# Mutations in a nanobody designed against a Hyalangium ABM domain-containing protein

The target was an ABM domain-containing protein from Hyalangium.

Target sequence: MQDEIVYVVAKLQARAGKEEALWKLIEPLVEPTRKEKGCRSYMALRDRSSPTVLTLVEEWDTEADLNTHLALPHLQKVFAQFADLLASPPEIIRYRRLA

Starting nanobody, numbered sequentially: EVQLVESGGGLVQPGGSLRLSCAASGGTSSTYDIGWFRQAPGKEREFVAAIFGGGTTTAYADSVKGRFTISADNSKNTAYLQMNSLKPEDTAVYYCAKLNSPAGGDWGQGTLVTVSS

Predicted structure:
Amino acid sequence: MQDEIVYVVAKLQARAGKEEALWKLIEPLVEPTRKEKGCRSYMALRDRSSPTVLTLVEEWDTEADLNTHLALPHLQKVFAQFADLLASPPEIIRYRRLA
Amino acid sequence: EVQLVESGGGLVQPGGSLRLSCAASGGTSSTYDIGWFRQAPGKEREFVAAIFGGGTTTAYADSVKGRFTISADNSKNTAYLQMNSLKPEDTAVYYCAKLNSPAGGDWGQGTLVTVSS
């Protein structure tokens, strides 16, 4: 039996002037993440109206796969830079699909 | 708005221990994804430890592995960082953050840990 698929929307609000530095930090993660166990999709999006907002839209086979991803060493390095790059802590919200 | 308050910092001798607390006031999270970070003077802010999935997965920076332990008390909406075998290199302001909060708060002011003889 398969665990419930987990959808993730992660909103990263960059400090003013840090938008490109934030993308430079996140961009190298995209392709490796797509190859991780349980990653069904992984997209990076920039808010068309608010260029300081970088959004990740993700799909994972299980919550365990997502939790493993978040604990990886290269993610640890990314989290360490968030305080200097983000105006607020990241919002990494897990969703159940309704439709 | 979720507010996080770090506490438990202080002055301690090398080899000593401290326990930091990260308490959420008005918190509504049903899942505790908490990260601890630190910043020493003149250095970049660095990751220390995180706890995910209500306590099922933990992660530690190599520099603290085996000495620091992150835990959570879900009934109190509080995460803890137990710091043992402290070294002068651990001197920093320590910050916590909930990583799964829909409201996203400000970075806190942190709690200062000074390890000095």

All structures and changes in binding were computed, not measured.

## Round 1: Asn100→Lys

Asn100, in the binder's CDR3, grazed target Ile92 and Ile93. Following Asn100→Lys, predicted affinity decreased sharply from that of the starting design, which remained the reference. The variant could not be placed reliably on the target, leaving the cause unclear.

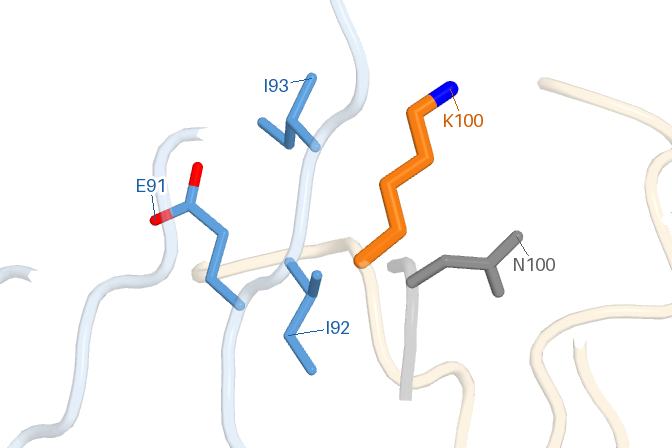
Asn100→Lys near target Glu91, Ile92 and Ile93, with the old side chain gray, the new one orange and target residues blue. The close-ups each come from a single predicted structure, whose polar contacts are dashed; the text goes by what most predictions agree on, which may be fewer bonds.

## Round 2: Ser101→Thr

Ser101 in CDR3 lightly touched target Glu91 and Ile93. The Ser101→Thr variant's modelled affinity seemed about the same as that of the reference, and it was not adopted. Threonine brushed target Pro90 and Glu91, while binder Trp107 lost its packing on target Ser88. The added methyl group probably buried little surface.

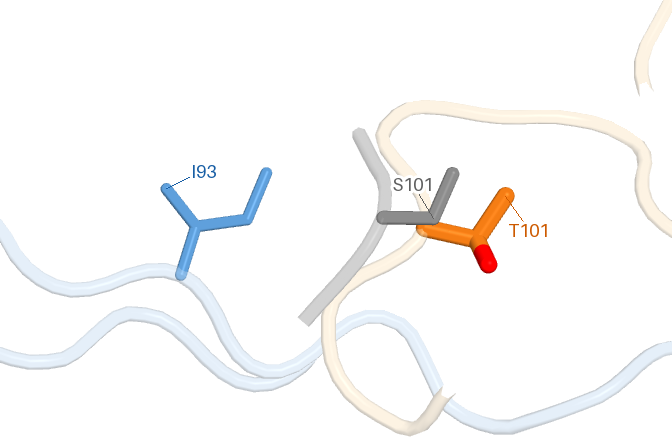
Ser101→Thr beside target Ile93.

## Round 3: Asp33→Ala, Leu99→Ile and Gly104→Pro

Asp33 in CDR1 formed a salt bridge with target Arg94. In CDR3, Leu99 packed against target Phe79 and Pro90 and shared a backbone hydrogen bond with Ile92, while Gly104 skimmed target Ser88 and Glu91. When the three mutations were introduced, predicted affinity fell steeply, and they were discarded. No reliable complex emerged. Removing the charge or constraining the loop could each have contributed, but their effects were not separable.

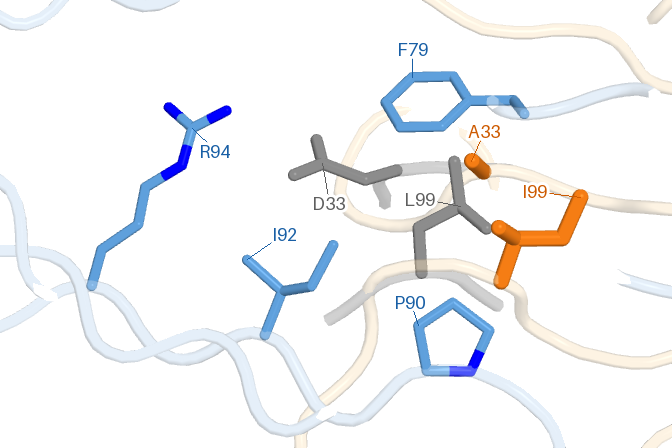
Leu99→Ile and Asp33→Ala with target Phe79, Pro90, Ile92 and Arg94.

## Round 4: Ala59→Ile

This round examined Ala59→Ile in CDR2, where alanine rested against target Ala71 and Gln76. Predicted binding was diminished, and alanine was kept. Isoleucine additionally reached target Phe79, as did binder Phe47, and binder Lys65 hydrogen-bonded to Gln76. However, the Asp33 salt bridge disappeared, and binder Phe37 left target Phe79 and Ala80. The extra bulk may have shifted this binder at the expense of established contacts.

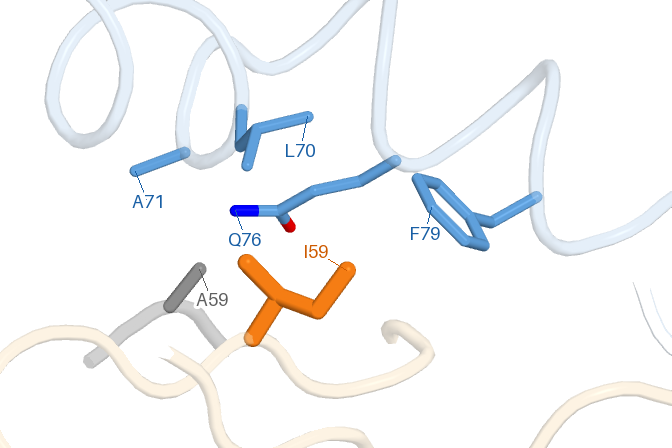
Ala59→Ile with target Leu70, Ala71, Gln76 and Phe79.

## Round 5: Phe52→Ile

Phe52 in CDR2 lay against the target's helical residues Asn67, Leu70 and Ala71. The predicted outcome of Phe52→Ile was a large loss of affinity, and the reference stood. No dependable pose was found; the smaller, branched side chain perhaps could not cover the helix as the ring had.

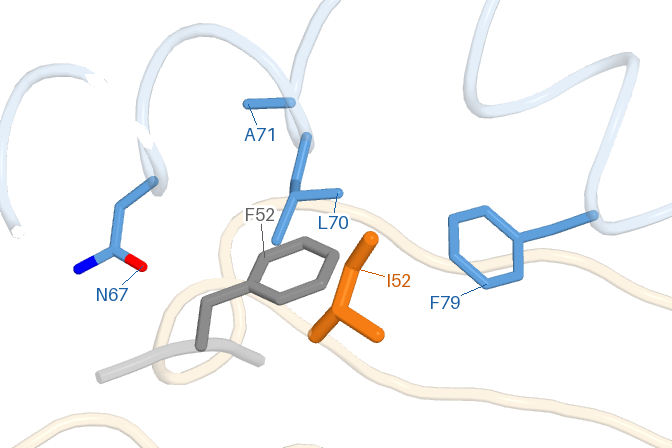
Phe52→Ile with target Asn67, Leu70, Ala71 and Phe79.

## Round 6: Ala59→Val

Binder Ala59, in contact with target Ala71 and Gln76, was next changed to valine. It appeared that this left computed affinity lower, and the variant was set aside. Valine contacted target Gln76 and Phe79, but binder Phe37 lost its packing on Phe79 and Ala80, and binder Phe47 on Gln76. Like isoleucine, valine seemed to disturb framework packing in this sequence background.

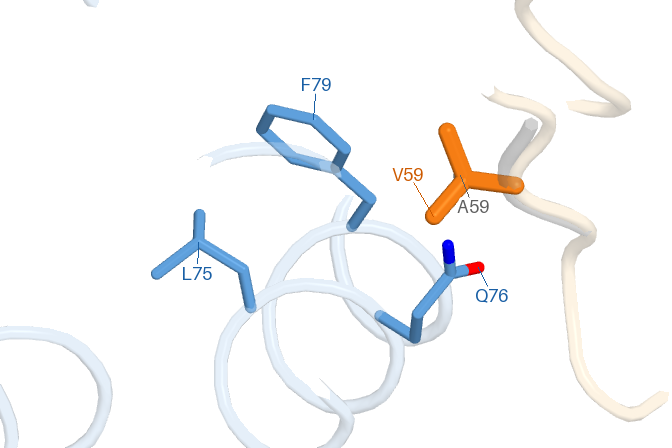
Ala59→Val with target Leu75, Gln76 and Phe79, the old binder superposed on the new pose.

## Round 7: Gly105→Met

Gly105 in CDR3 made marginal contact with target Ser88 and Pro89. After Gly105→Met, expected affinity decreased greatly relative to the reference, and glycine was retained. The binding geometry was uncertain. A long side chain may not have fitted here, or the loop may have needed glycine's flexibility.

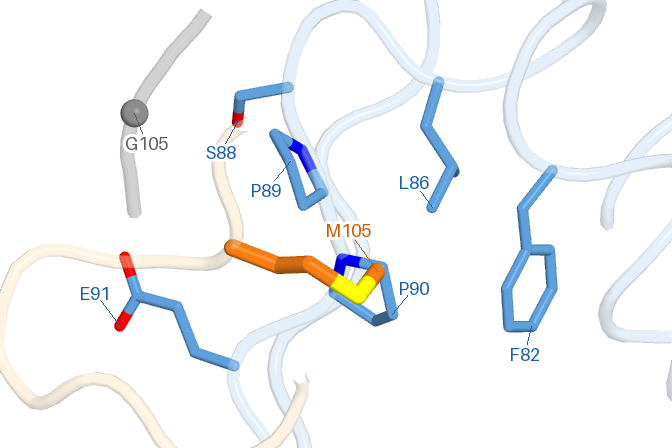
Gly105→Met, with the variant superposed on the earlier pose, near target Phe82, Leu86, Ser88 and Pro89.

## Round 8: Gly105→Pro

The same glycine, bordering target Ser88 and Pro89, was replaced with proline. This variant's predicted affinity was seemingly lower than that of the reference, and it was dropped. Proline only grazed target Ala87 and Ser88, and binder Phe37 lost its packing on target Ala80. Both substitutions suggested a preference for a small, flexible residue.

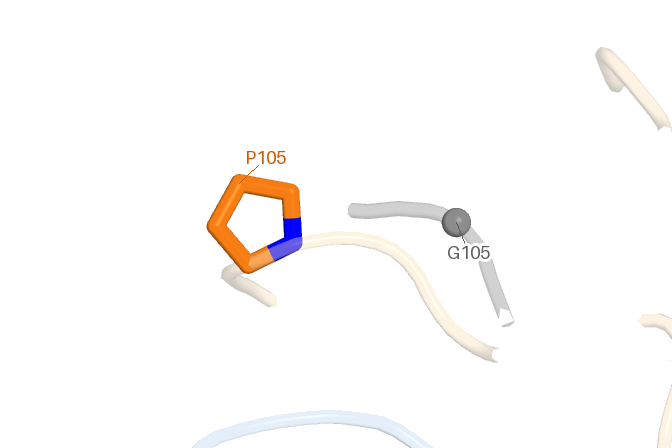
Gly105→Pro, with the old binder superposed on the new pose and no target residue close enough to draw.

## Round 9: Thr57→Asn

Thr57 in CDR2 packed against target Asn67. When asparagine took its place, modelled affinity fell markedly, and threonine was kept. With no trustworthy pose, contacts could not explain the loss.

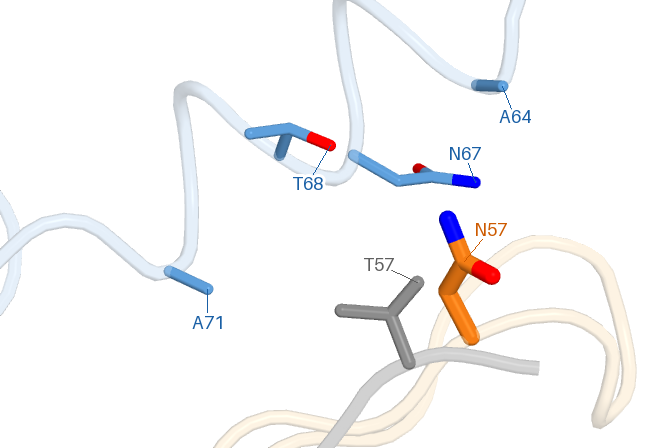
Thr57→Asn with target Ala64, Asn67, Thr68 and Ala71.

## Round 10: Ala103→Leu

Here Ala103→Leu was examined in CDR3, where alanine just reached target Glu91. Predicted binding was enhanced, and the variant became the reference. Leucine packed against target Lys11, Gln13 and Glu91, and its backbone hydrogen-bonded to Glu91. Further hydrogen bonds joined binder Thr56 to target Asn67 and the binder's Gly104 backbone to target Ser88. Leucine probably covered the aliphatic stems of these polar strand residues and helped seat the loop.

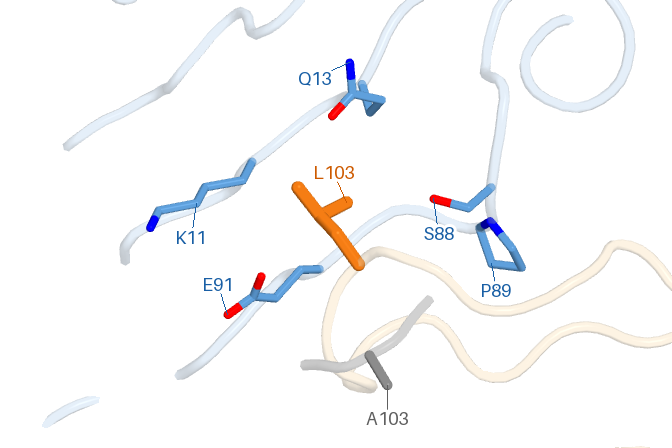
Ala103→Leu with target Lys11, Gln13, Ser88 and Glu91, the old binder superposed on the new pose.

## Round 11: Ala97→Met

In the new reference, Ala97 of CDR3 made only slight contact with target Pro89. For Ala97→Met, the prediction was a gain of affinity, and the mutation joined Leu103 in the reference. Methionine reached target Phe79, Phe82 and Pro90, although binder Leu99 stopped packing on Pro90 and binder Leu103 on target Gln13. Filling this hydrophobic patch with a flexible nonpolar chain likely outweighed those losses.

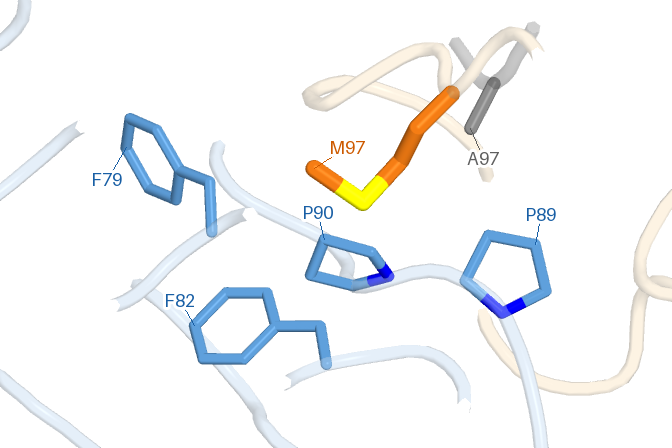
Ala97→Met with target Phe79, Phe82, Pro89 and Pro90.

## Round 12: Asp106→Glu

Asp106 in CDR3 brushed target Pro89. Asp106→Glu appeared to leave predicted affinity about where it was and was not carried forward. Glutamate made the same slight contact, suggesting that its added length found nothing to engage.

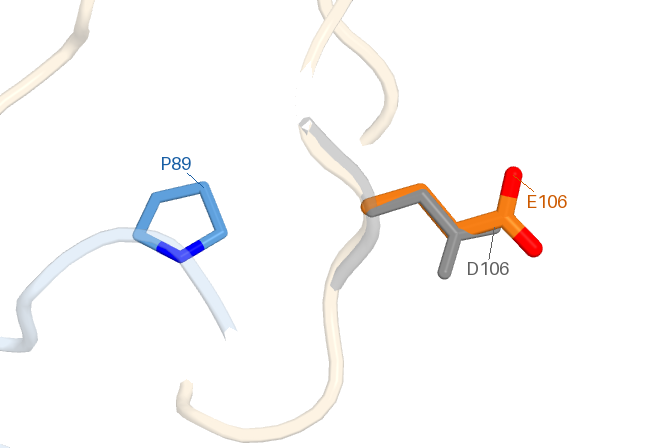
Asp106→Glu beside target Pro89.

## Round 13: Asp106→Asn

Binder Asp106, at the edge of target Pro89, was then replaced with its neutral amide. Computed affinity was essentially maintained, and the reference was unchanged. Asparagine also only brushed Pro89, so the charge here probably mattered little.

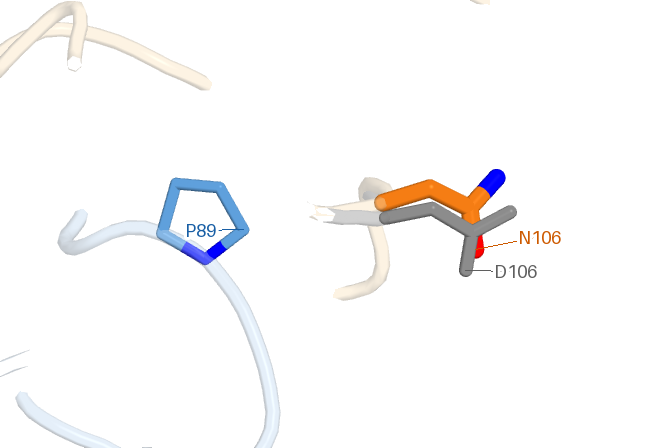
Asp106→Asn beside target Pro89.

## Round 14: Thr57→Val

Binder Thr57, lying against target Asn67, was changed to valine, exchanging a hydroxyl for a methyl group. The variant's modelled affinity seemed far lower than that of the reference, and it was rejected. Valine still packed on Asn67, but binder Thr56 lost its hydrogen bond to that residue. Together with round 9, this suggested that both threonine's shape and its hydroxyl mattered.

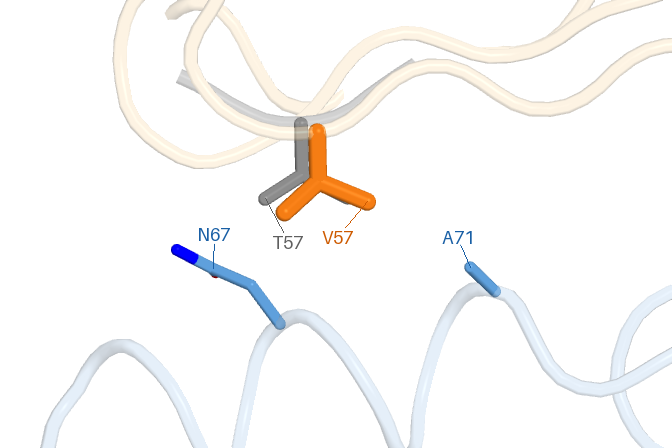
Thr57→Val with target Asn67 and Ala71.

## Round 15: Gly53→Tyr

Gly53 in CDR2 lightly touched target Asn67 and Arg94. When tyrosine was introduced, predicted affinity roughly held, and glycine stayed. Tyrosine packed against target Glu63 and Arg94, and its backbone hydrogen-bonded to Asn67, while the bond from binder Thr56 to Asn67 was lost. These changes may have cancelled, and losing that bond was apparently not always costly.

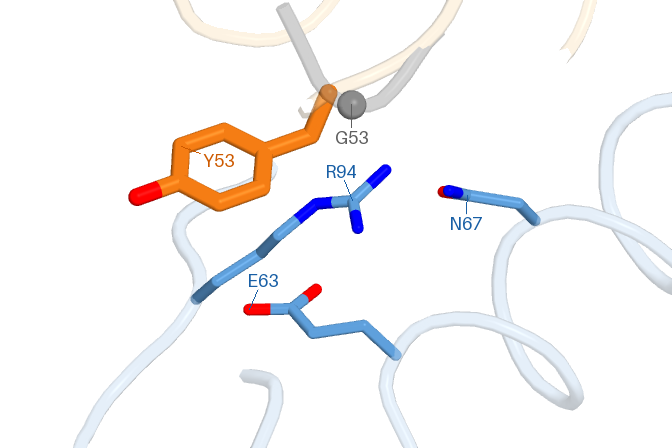
Gly53→Tyr with target Glu63, Asn67 and Arg94.

## Round 16: Leu103→Trp

This round tested Leu103→Trp, where the binder's leucine contacted target Lys11 and Glu91. Predicted binding was largely unaffected, and leucine was retained. Tryptophan kept those contacts, added target Leu12, Gln13 and Val53, and made a backbone hydrogen bond to Glu91. The bond to target Ser88 passed from binder Gly104 to Gly105. Leucine had perhaps already captured most of the benefit available here.

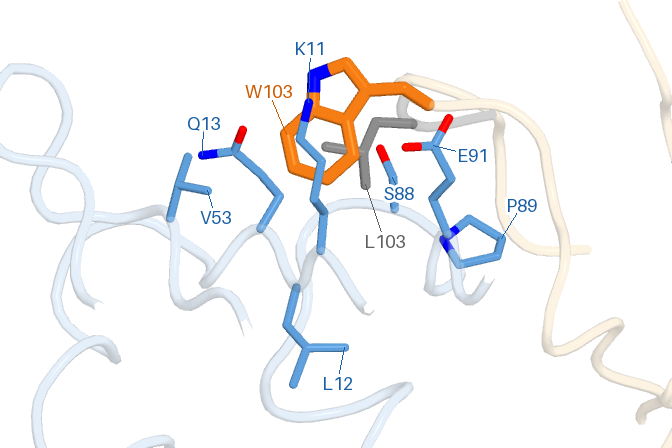
Leu103→Trp with target Lys11, Leu12, Gln13, Val53 and Glu91.

## Round 17: Ala59→Val, Lys98→Thr and Leu99→Phe

Binder Ala59 rested on target Ala71, and Lys98 in CDR3 grazed target Pro89 and Pro90. Binder Leu99 packed against target Phe79 and Ile92, sharing a backbone hydrogen bond with the latter. The predicted outcome of the three mutations was a gain of affinity, and all entered the reference.

Each new residue kept its predecessor's contacts. Binder Leu103 regained target Gln13, and binder Trp107 gained packing on target Leu86. Meanwhile, binder Phe52 left target Asn67 and Ala71, and binder Met97 left target Phe79. An aromatic ring may have suited the surface around Phe79, but no single mutation could be credited. Val59, unfavorable alone in an earlier background, may have been either accommodated or outweighed.

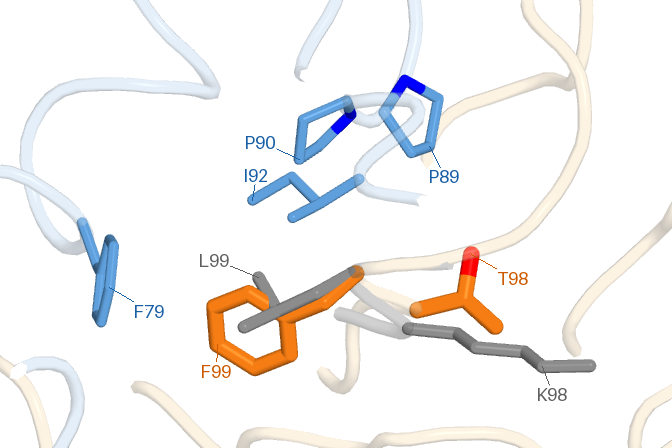
Leu99→Phe and Lys98→Thr with target Phe79, Pro89, Pro90 and Ile92.

## Round 18: Phe99→Ile

Binder Phe99 contacted target Phe79 and Ile92 and paired with the Ile92 backbone. Phe99→Ile appeared to leave expected affinity lower, so phenylalanine was kept. Isoleucine preserved both interactions with Ile92 but lost Phe79, although binder Met97 regained that residue and binder Phe52 regained target Ala71. Unlike leucine or phenylalanine, the β-branched side chain probably could not span both partners.

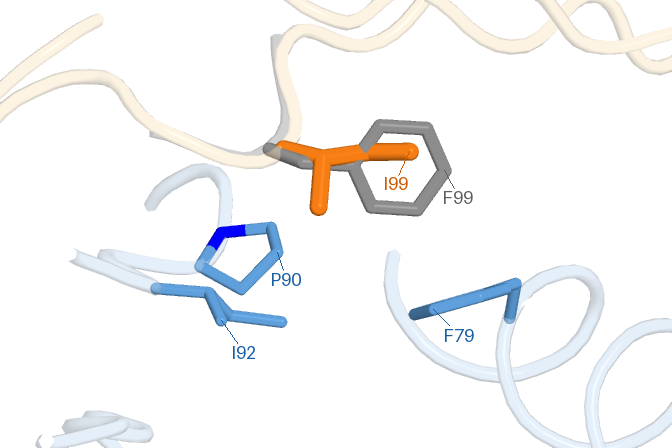
Phe99→Ile with target Phe79, Pro90 and Ile92.

## Final design and preferences of the target

The best design came from round 17 and carried Ala59→Val, Ala97→Met, Lys98→Thr, Leu99→Phe and Ala103→Leu. Its predicted binding was far better than at the start, and its interface was modelled with confidence.

Final sequence: EVQLVESGGGLVQPGGSLRLSCAASGGTSSTYDIGWFRQAPGKEREFVAAIFGGGTTTVYADSVKGRFTISADNSKNTAYLQMNSLKPEDTAVYYCMTFNSPLGGDWGQGTLVTVSS

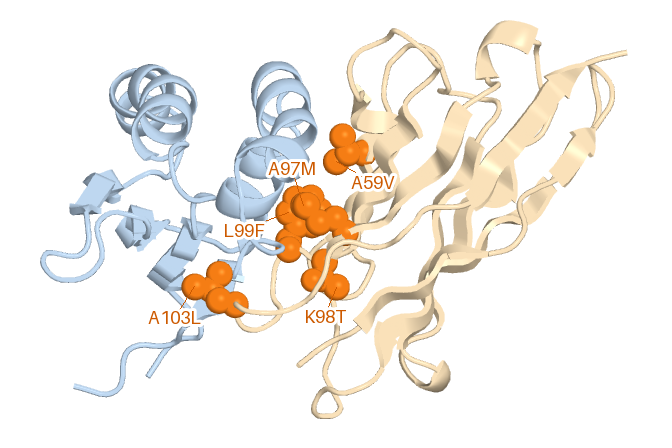
The final complex, with the target pale blue, the binder pale orange and side chains that differ from the start as orange spheres.

The predictions favored substantial nonpolar side chains in CDR3: methionine at 97 against target Phe82 and Pro90, phenylalanine at 99 across target Phe79 and Ile92, and leucine or tryptophan at 103 over target Lys11, Gln13 and Glu91. The loop's backbone hydrogen-bonded to target Ser88, Glu91 and Ile92. Framework residues Phe37, Arg45, Phe47 and Trp107 covered the target helix and loop from Gln76 to Pro89. The favored design also kept aromatic Phe52 on target Leu70, Thr57 hydrogen-bonded to target Asn67, and acidic Asp33 paired with target Arg94, although Asp33 was never tested alone.

The predictions disfavored isoleucine at binder positions 52 and 99, asparagine or valine at 57, lysine at 100, methionine or proline at 105, and enlarging position 59 alone in the starting design. The changes tried at 53, 101 and 106 were tolerated without benefit, and added contacts did not by themselves ensure stronger predicted binding.